The starting design is a 124-residue nanobody that lays its CDR loops across a largely hydrophobic patch of its target, an MD-2-related lipid-recognition domain-containing protein from rosids.

Target sequence: MDFPKLNILLCLSIFLLSSFRAHAKVEFDYCDKKANYDVKVSAVEISPEPVVSGKPATFKIKASSGQAISGGKLVIAVSYLGIPVRTENHDFCEEVSSCPVASGDFVISHTQTLPSFTPPGSYTLKMTLKDNKNELLTCIKFSFKIQFGSMVSDA

Starting nanobody: QVQLQESGGGLVQAGDSLRLSCAASGRTLSGYIVGWFRQAPGKEREFVAGIHWLVGITHYADFVKGRFTISRDNVKNTVYLQMNSLKPEDTAVYYCAAGSILIDLLTPSSFDYWGQGTQVTVSS

Structure prediction before any mutation:
Amino acid sequence: MDFPKLNILLCLSIFLLSSFRAHAKVEFDYCDKKANYDVKVSAVEISPEPVVSGKPATFKIKASSGQAISGGKLVIAVSYLGIPVRTENHDFCEEVSSCPVASGDFVISHTQTLPSFTPPGSYTLKMTLKDNKNELLTCIKFSFKIQFGSMVSDA
Amino acid sequence: QVQLQESGGGLVQAGDSLRLSCAASGRTLSGYIVGWFRQAPGKEREFVAGIHWLVGITHYADFVKGRFTISRDNVKNTVYLQMNSLKPEDTAVYYCAAGSILIDLLTPSSFDYWGQGTQVTVSS
């Protein structure tokens, strides 16, 4: 192998490492594995993983649609150790870069800072997306961990 | 859906102890923080203590830490606040409240369910 080819590969590796963001890909399931959802999810990413209570966490859902989406509602249901603990309703258009969302690829992105007193452990999130006619576009579930920060005295 | 009823308030002398109870009914408390707030005349409601029902983790306001203890009885579906070394400054109506474990427990408006309150009066 020639020295110039090796140098190019090392440079590409360094650029990738220096541009790398700390995102963790998370396993997800569709709520109904037999359904043919209009919106297809390709990835769930959480940053940081584990989530740290009292600090910001960003959830990204990479998806695609065969049709434009003019608006809708994201329903977020959260369970802690299998126990339902919260349901939130979010405007779809506030969680994407722009509305209407054209057919093709898009990202649902939400950043949340959980209270410092949020108990550590395993959480499950169910995301349901409905359009403006209240018709189901997709539904996924995934799990993640929350932990206390290393310094709980951060007010 | 959750109904909370406080009891155990009254008139006591400075230095005395008092135990407040908060009986819950209507649904299980598994996903809840149950806490105590107090409101003195002319002041806003302030957090006193809270407990995560499922895991038993507790939190205390700085001004009552070391004097008060929050606990729960799963069988009676009841939360207790043991108040020791009471001071006249502890005079207030004490409220029991319940809300999701995902709320800011220092903020009264984050709690979904409230009791009617029980008066605690500490004379000098």

Every binding outcome here is computed from predicted structures, with nothing measured. Residues are numbered sequentially along each chain, not by an antibody scheme.

The patch has two sides. On the strand side, around target Tyr80 to Arg86, binder Ser30 rests on Ile83, Leu54 and Val55 lie against Tyr80, Ser100 hydrogen-bonds to the Val85 backbone, and Leu102 meets Val78, Val85 and Arg86. On the loop side, target Phe117 is surrounded by binder His59, Leu105 and Leu106, while His52 hydrogen-bonds to its backbone and Ile57 touches target Pro120. Binder Ile101 bridges the two sides, contacting Tyr80, Val85 and Pro119.

The first mutant puts L105W on the binder, and predicted affinity falls far below that of the starting design. Tryptophan lies against target Phe117 just as leucine does and finds no new partner. The indole may be too bulky here, though the contacts alone don't explain so large a loss.

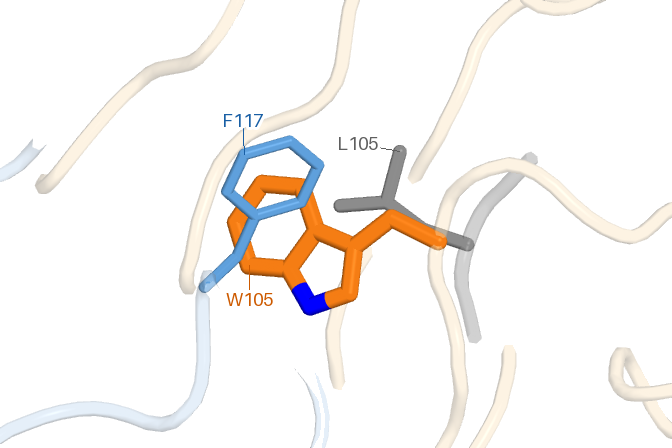
L105W beside target Phe117, with the old side chain in gray, the new one in orange and the target in blue. These views use one predicted model apiece and draw its polar contacts as dashes; the text counts only contacts that most of the models share.

The L105M mutant shows improved predicted binding. Methionine keeps the contact with target Phe117, and neighbouring binder Asp104 now settles against target Pro115. A flexible, unbranched side chain may let this stretch of CDR3 sit more comfortably. This becomes the best design so far.

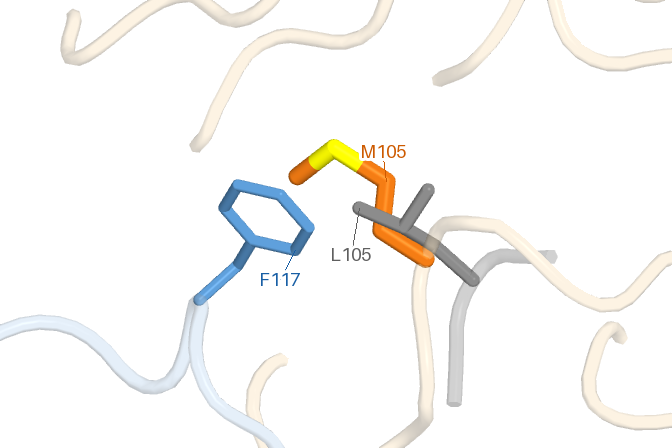
L105M beside target Phe117.

Following I103L, modelled affinity decreases relative to the best design so far. Binder Ile103 only grazes target Arg86 and Pro115, whereas leucine reaches Phe117. Binder Ile57 and Leu102 gain contacts too, but Met105 loses target Phe117 and Asp104 loses Pro115. Leucine and methionine may be competing for the same ring, and the change is dropped.

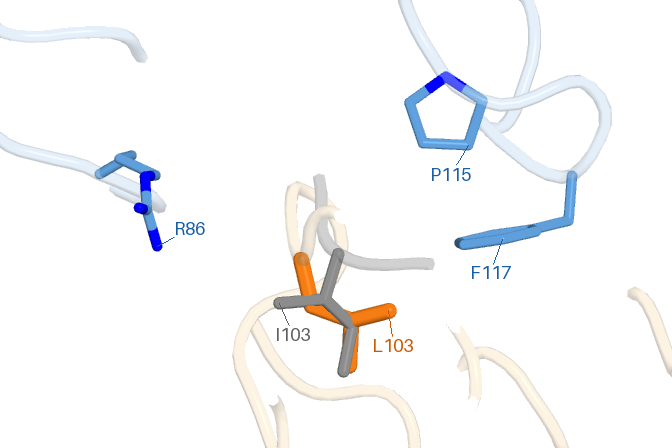
I103L with target Arg86, Pro115 and Phe117.

With L54Y, the binder is predicted to rank below the best design so far. Leucine lies against target Tyr80 and Leu81; tyrosine keeps Leu81 but trades Tyr80 for Ile83. That suggests the aliphatic fit against Tyr80 is worth more than its replacement, and binder Leu54 stays.

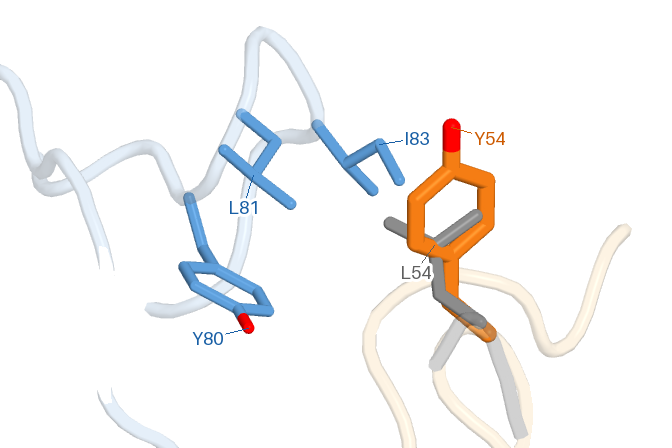
L54Y with target Tyr80, Leu81 and Ile83.

Put G31L on the binder, and computed affinity drops sharply. Glycine scarcely reaches target Ile83 and Val85, while leucine makes proper contact with Ile83. Binder His52 and Ile57 also gain contacts, but Asp104 comes off target Pro115. A side chain here may shift how this design sits, although the size of the penalty isn't evident from the contacts. The change is not kept.

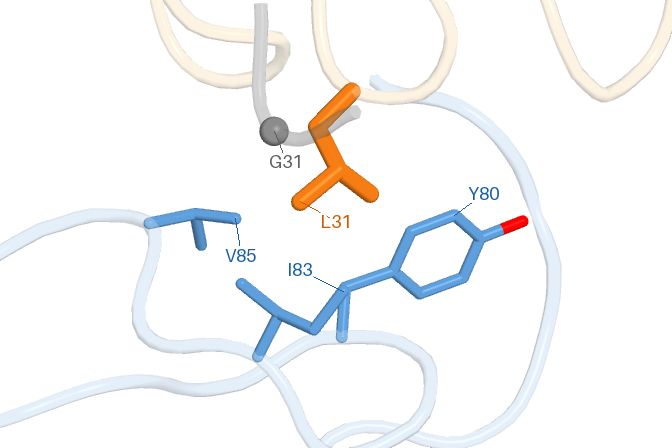
G31L with target Tyr80, Ile83 and Val85.

The double mutant G31Y and L102F shows reduced binding in the prediction. Binder Tyr31 leans on target Ile83. Phe102 keeps target Val85 and Arg86 and adds Thr118 and Tyr123, but gives up Val78 and the backbone hydrogen bond to Arg86. Binder Ser100 also loses its bond to Val85, and Asp104 its contact with Pro115. The rings may push CDR3 off the strand, but neither can be blamed separately, and neither is kept.

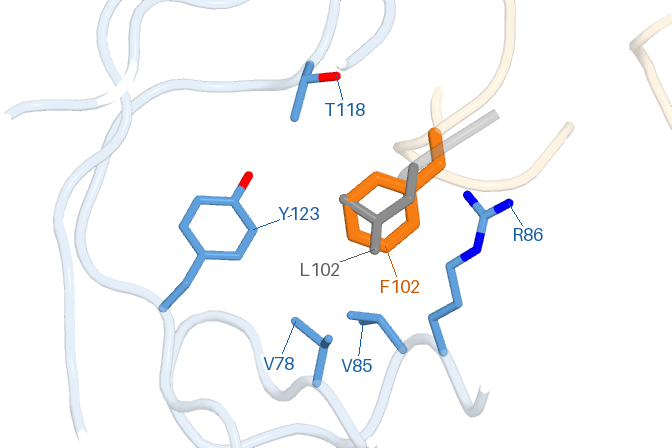
L102F among target Val78, Val85, Arg86, Thr118 and Tyr123.

After I103T, M105P and F111Y together, expected affinity decreases. Binder Thr103 stays as marginal to target Arg86 and Pro115 as isoleucine is, Pro105 still meets Phe117, and position 111 has no steady target contact either way. Binder Ser30 even gains contact with Ile83. Nothing there explains the loss, though proline could constrain the loop unfavorably. The L105M design remains the reference.

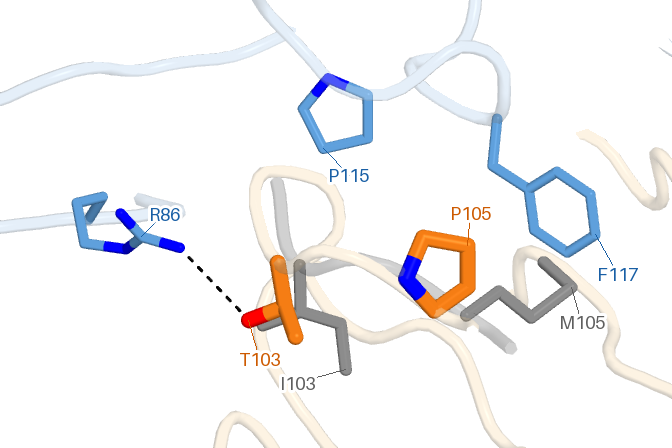
M105P and I103T with target Arg86, Pro115 and Phe117.

With I57V and L102N, the binder is predicted to rank far below the best design so far, and it can no longer be placed reliably on the target. Binder Ile57 only brushes target Pro119 and Pro120 beforehand, whereas Leu102 is well seated on Val78, Val85 and Arg86. I suspect the polar amide in that greasy spot, but the two changes aren't separated. Both are discarded.

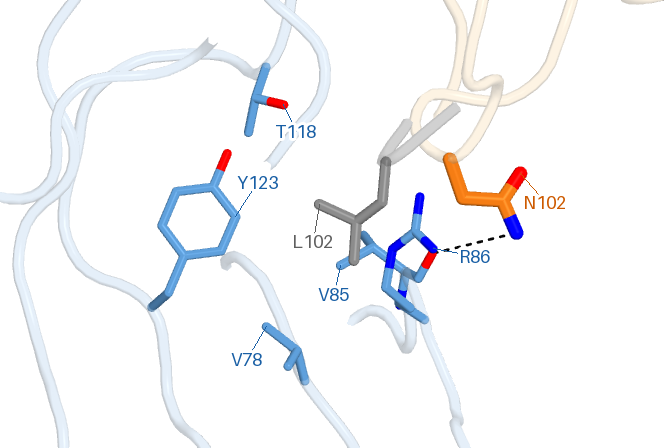
L102N with target Val78, Val85, Arg86, Thr118 and Tyr123.

The next mutant carries S30I, H52Y and L54I, and its predicted affinity is lower than that of the best design so far. Binder Ile30 closes onto target Ile83, and Ile54 retains Tyr80 and Leu81. Tyr52 keeps histidine's interactions, adding contact with target Phe117 and a hydrogen bond to the Thr118 backbone. The interface looks richer, so the contacts don't account for the result. None of the three is kept.

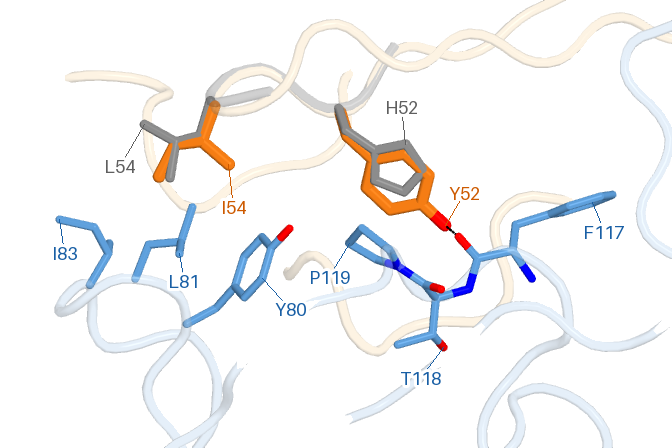
H52Y and L54I with target Tyr80, Leu81, Ile83, Phe117, Thr118 and Pro119.

The single H52Y mutant shows reduced modelled binding. Tyrosine preserves the hydrogen bond to the target Phe117 backbone and the contact with Pro119, and also presses against Phe117. However, binder Asp104 loses target Pro115, so the larger ring may be awkward alongside this version of CDR3. The L105M design still stands.

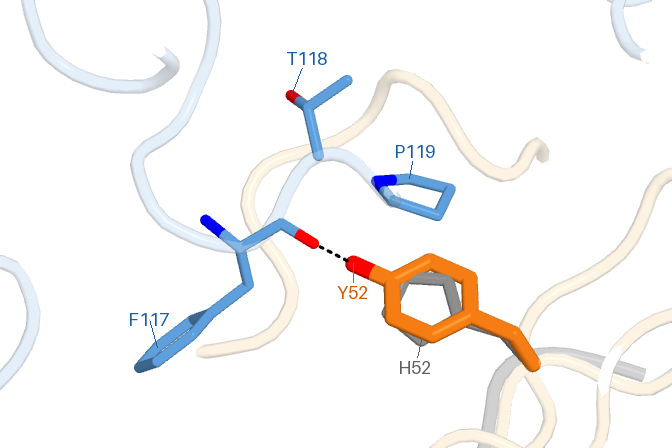
H52Y with target Phe117, Thr118 and Pro119.

Following H52Y, I103L and M105E together, predicted affinity increases. Binder Leu103 lies against target Phe117 and forms a main-chain hydrogen bond with it, while Glu105 largely withdraws from that ring. Tyr52 keeps the Phe117 backbone bond and Pro119 contact and reaches target Phe148, as does binder His59. Binder Ile57 picks up Pro120, and Ser30 picks up Ile83. In exchange, binder Ser100 and Leu102 lose their hydrogen bonds to the strand, and Leu102 leaves target Val78.

H52Y and I103L each lower predicted binding alone, so context matters. One reading is that glutamate vacates Phe117 for Leu103, though M105E is never tested by itself. All three changes go forward in the new best design so far.

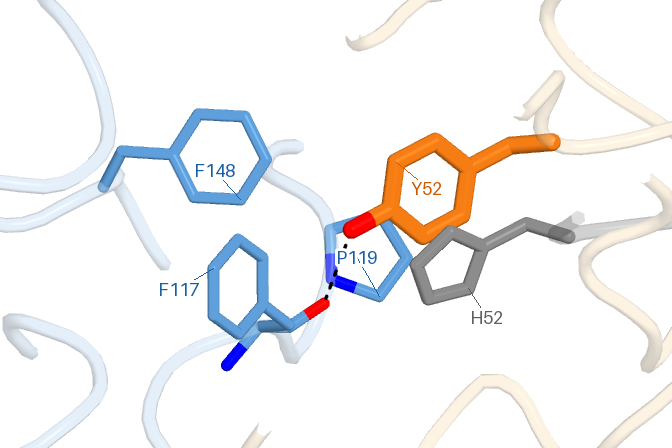
H52Y with target Phe117, Pro119 and Phe148.

With G31L and S100D, the binder is expected to rank above the best design so far, and both changes are carried forward. Binder Leu31 covers target Ile83 and Val85, and Leu54 gains Ile83 as Ser30 lets it go. Neither serine nor aspartate at binder position 100 has a steady target contact here. The earlier G31L mutant reaches only Ile83, so perhaps the release of Ser100 from Val85 has made room. Aspartate could also be shaping the loop, and its share can't be separated.

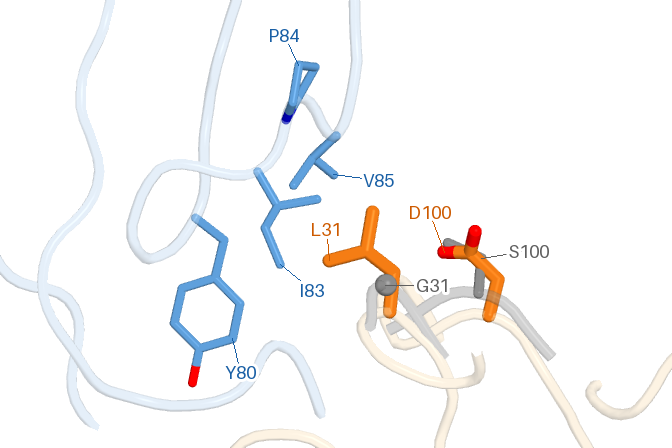
G31L and S100D with target Tyr80, Ile83, Pro84 and Val85.

Put L103F on this binder, and computed affinity roughly matches the best design so far. Phenylalanine keeps the contact and main-chain bond with target Phe117 and adds a main-chain bond to Ser116. Binder Asp104 gains a bond to Ser116 too, and Leu102 reaches target Thr118. Either hydrophobic side chain seems to serve, with no clear return on the extra contacts, so leucine stays.

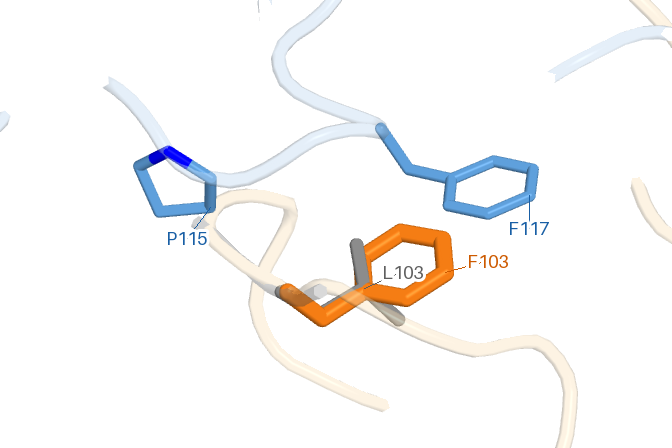
L103F with target Pro115 and Phe117.

The E105W mutant shows greatly reduced predicted binding. Glutamate makes only glancing contact with target Phe117, and with tryptophan there is no dependable bound arrangement to inspect. Tryptophan has now fared badly here in two backgrounds, which suggests that this edge of the interface doesn't accommodate so large a ring. Binder Glu105 is retained.

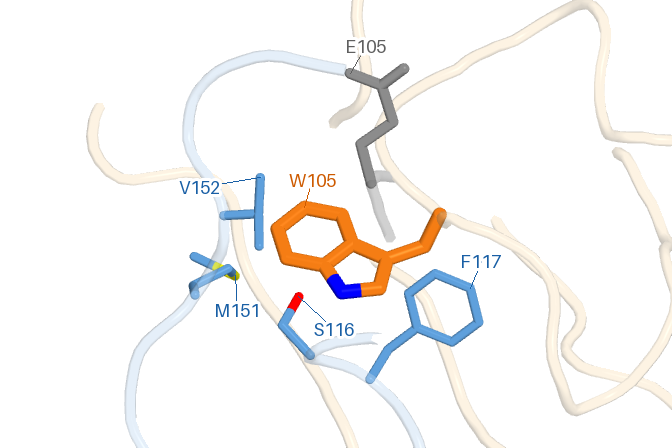
E105W with target Ser116, Phe117, Met151 and Val152.

After D104E and L106F, modelled affinity decreases steeply. Binder Asp104 rests on target Pro115 and hydrogen-bonds to the Ser116 backbone; the longer glutamate still bonds to Ser116 but leaves Pro115. Phe106 meets target Phe117 as leucine does. Further off, binder His59 loses Phe148, and Leu102 swaps Val85 for Thr118. The added bulk may disturb the fit around the target loop, though either change could be responsible. Neither is kept.

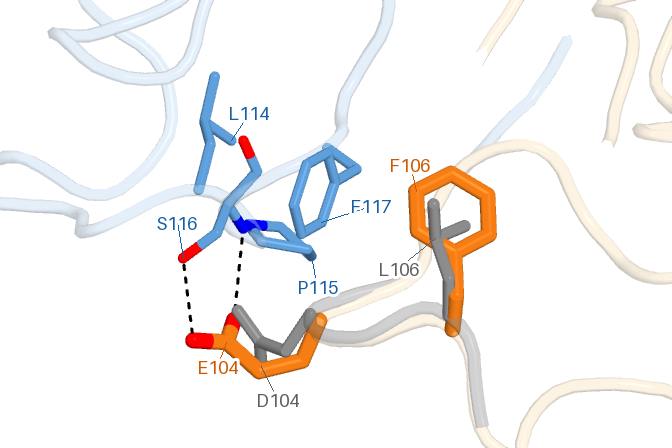
D104E and L106F with target Leu114, Pro115, Ser116 and Phe117.

With L31G and L103D, the binder is predicted to rank far below the best design so far, and its position on the target becomes uncertain. The changes remove one leucine from target Ile83 and Val85 and replace another, beside Phe117, with a charge. Stripping hydrophobic contact from both sides of the site at once is a plausible cause. Both leucines stay.

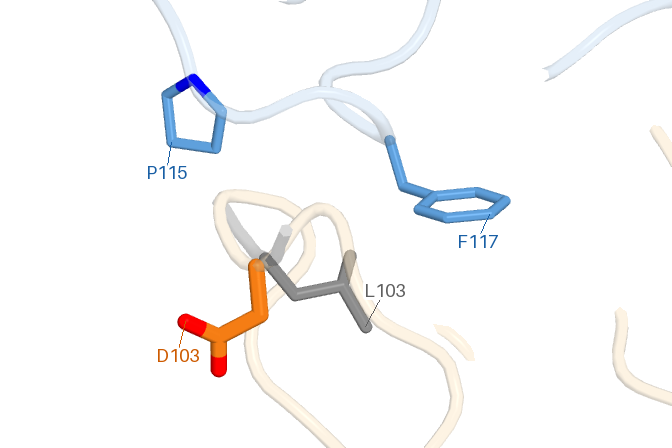
L103D, laid onto the earlier design's pose, with target Pro115 and Phe117.

Put L31E and I57E on the binder, and predicted affinity falls a long way. Binder Glu31 only skims target Ile83 and Pro84, and Leu54 loses Ile83 as well, although Leu102 gains Thr118. Glu57 still lies against target Pro120 and Phe148, but those residues offer a carboxylate no compensation for shedding water. Charge probably suits these nonpolar surfaces poorly, and the pair is rejected.

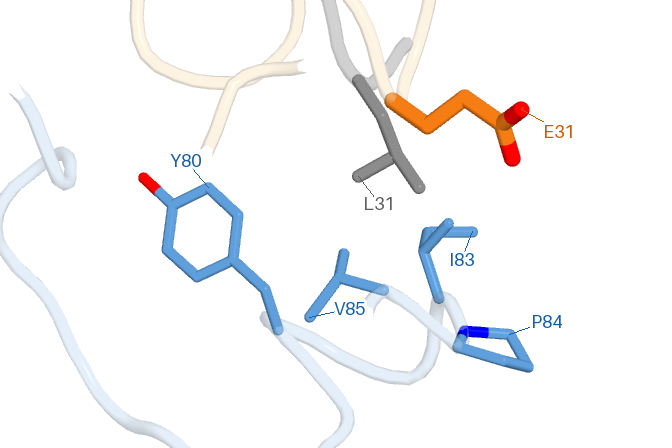
L31E with target Tyr80, Ile83, Pro84 and Val85.

The V55I and I101T mutant shows much weaker predicted binding, with no trustworthy placement on the target. Beforehand, binder Val55 is peripheral to target Tyr80 and Leu81, whereas Ile101 spans Tyr80 and Pro119. A smaller, more polar threonine might break that bridge, though the pairing leaves this unproven. Neither change is adopted.

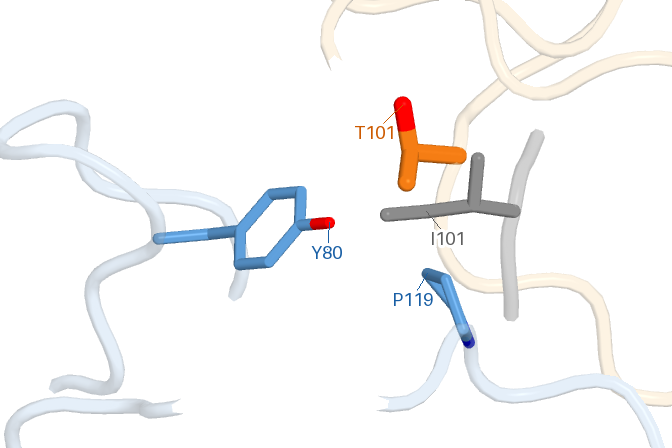
I101T with target Tyr80 and Pro119.

The best design overall is the one reached on adding G31L and S100D. It differs from the start by G31L, H52Y, S100D, I103L and L105E, is predicted to bind far better, and has a confidently modelled interface.

Final nanobody: QVQLQESGGGLVQAGDSLRLSCAASGRTLSLYIVGWFRQAPGKEREFVAGIYWLVGITHYADFVKGRFTISRDNVKNTVYLQMNSLKPEDTAVYYCAAGDILLDELTPSSFDYWGQGTQVTVSS

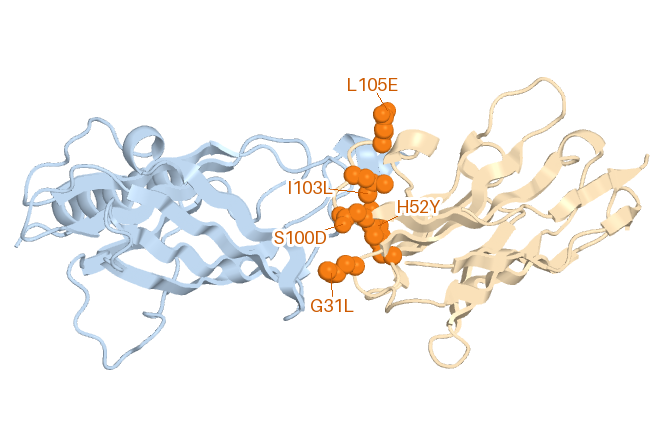
The whole final complex, with the target in pale blue, the binder in pale orange and the side chains that differ from the start as orange spheres.

What the predictions favor against this target is hydrophobic coverage of both sides of the patch, with hydrogen bonds to the backbone of its loop. On the strand side, that means binder leucines at 31 for target Ile83 and Val85, at 54 for Tyr80, Leu81 and Ile83, and at 102 for Val85 and Arg86, with binder Ile101 bridging Tyr80 and Pro119. On the loop side, target Phe117 is the centre, enclosed by leucine or phenylalanine at binder position 103, by His59 and by Leu106. Binder Tyr52 and the main chain of 103 bond to its backbone, the short Asp104 fits target Pro115 and Ser116, and binder Ile57 covers Pro120 and Phe148.

The predictions disfavor tryptophan at binder position 105 and tyrosine at 54. They also go against combinations that enlarge 104 and 106 or put polar or charged side chains at 31, 57, 101, 102 or 103, whereas acidic residues are accommodated at 100 and 105, which have little target contact. Extra contacts alone are a poor guide, and neighbouring positions are best judged together: Leu31, Tyr52 and Leu103 each lower predicted binding when introduced singly, yet all three belong to the design the predictions favor most.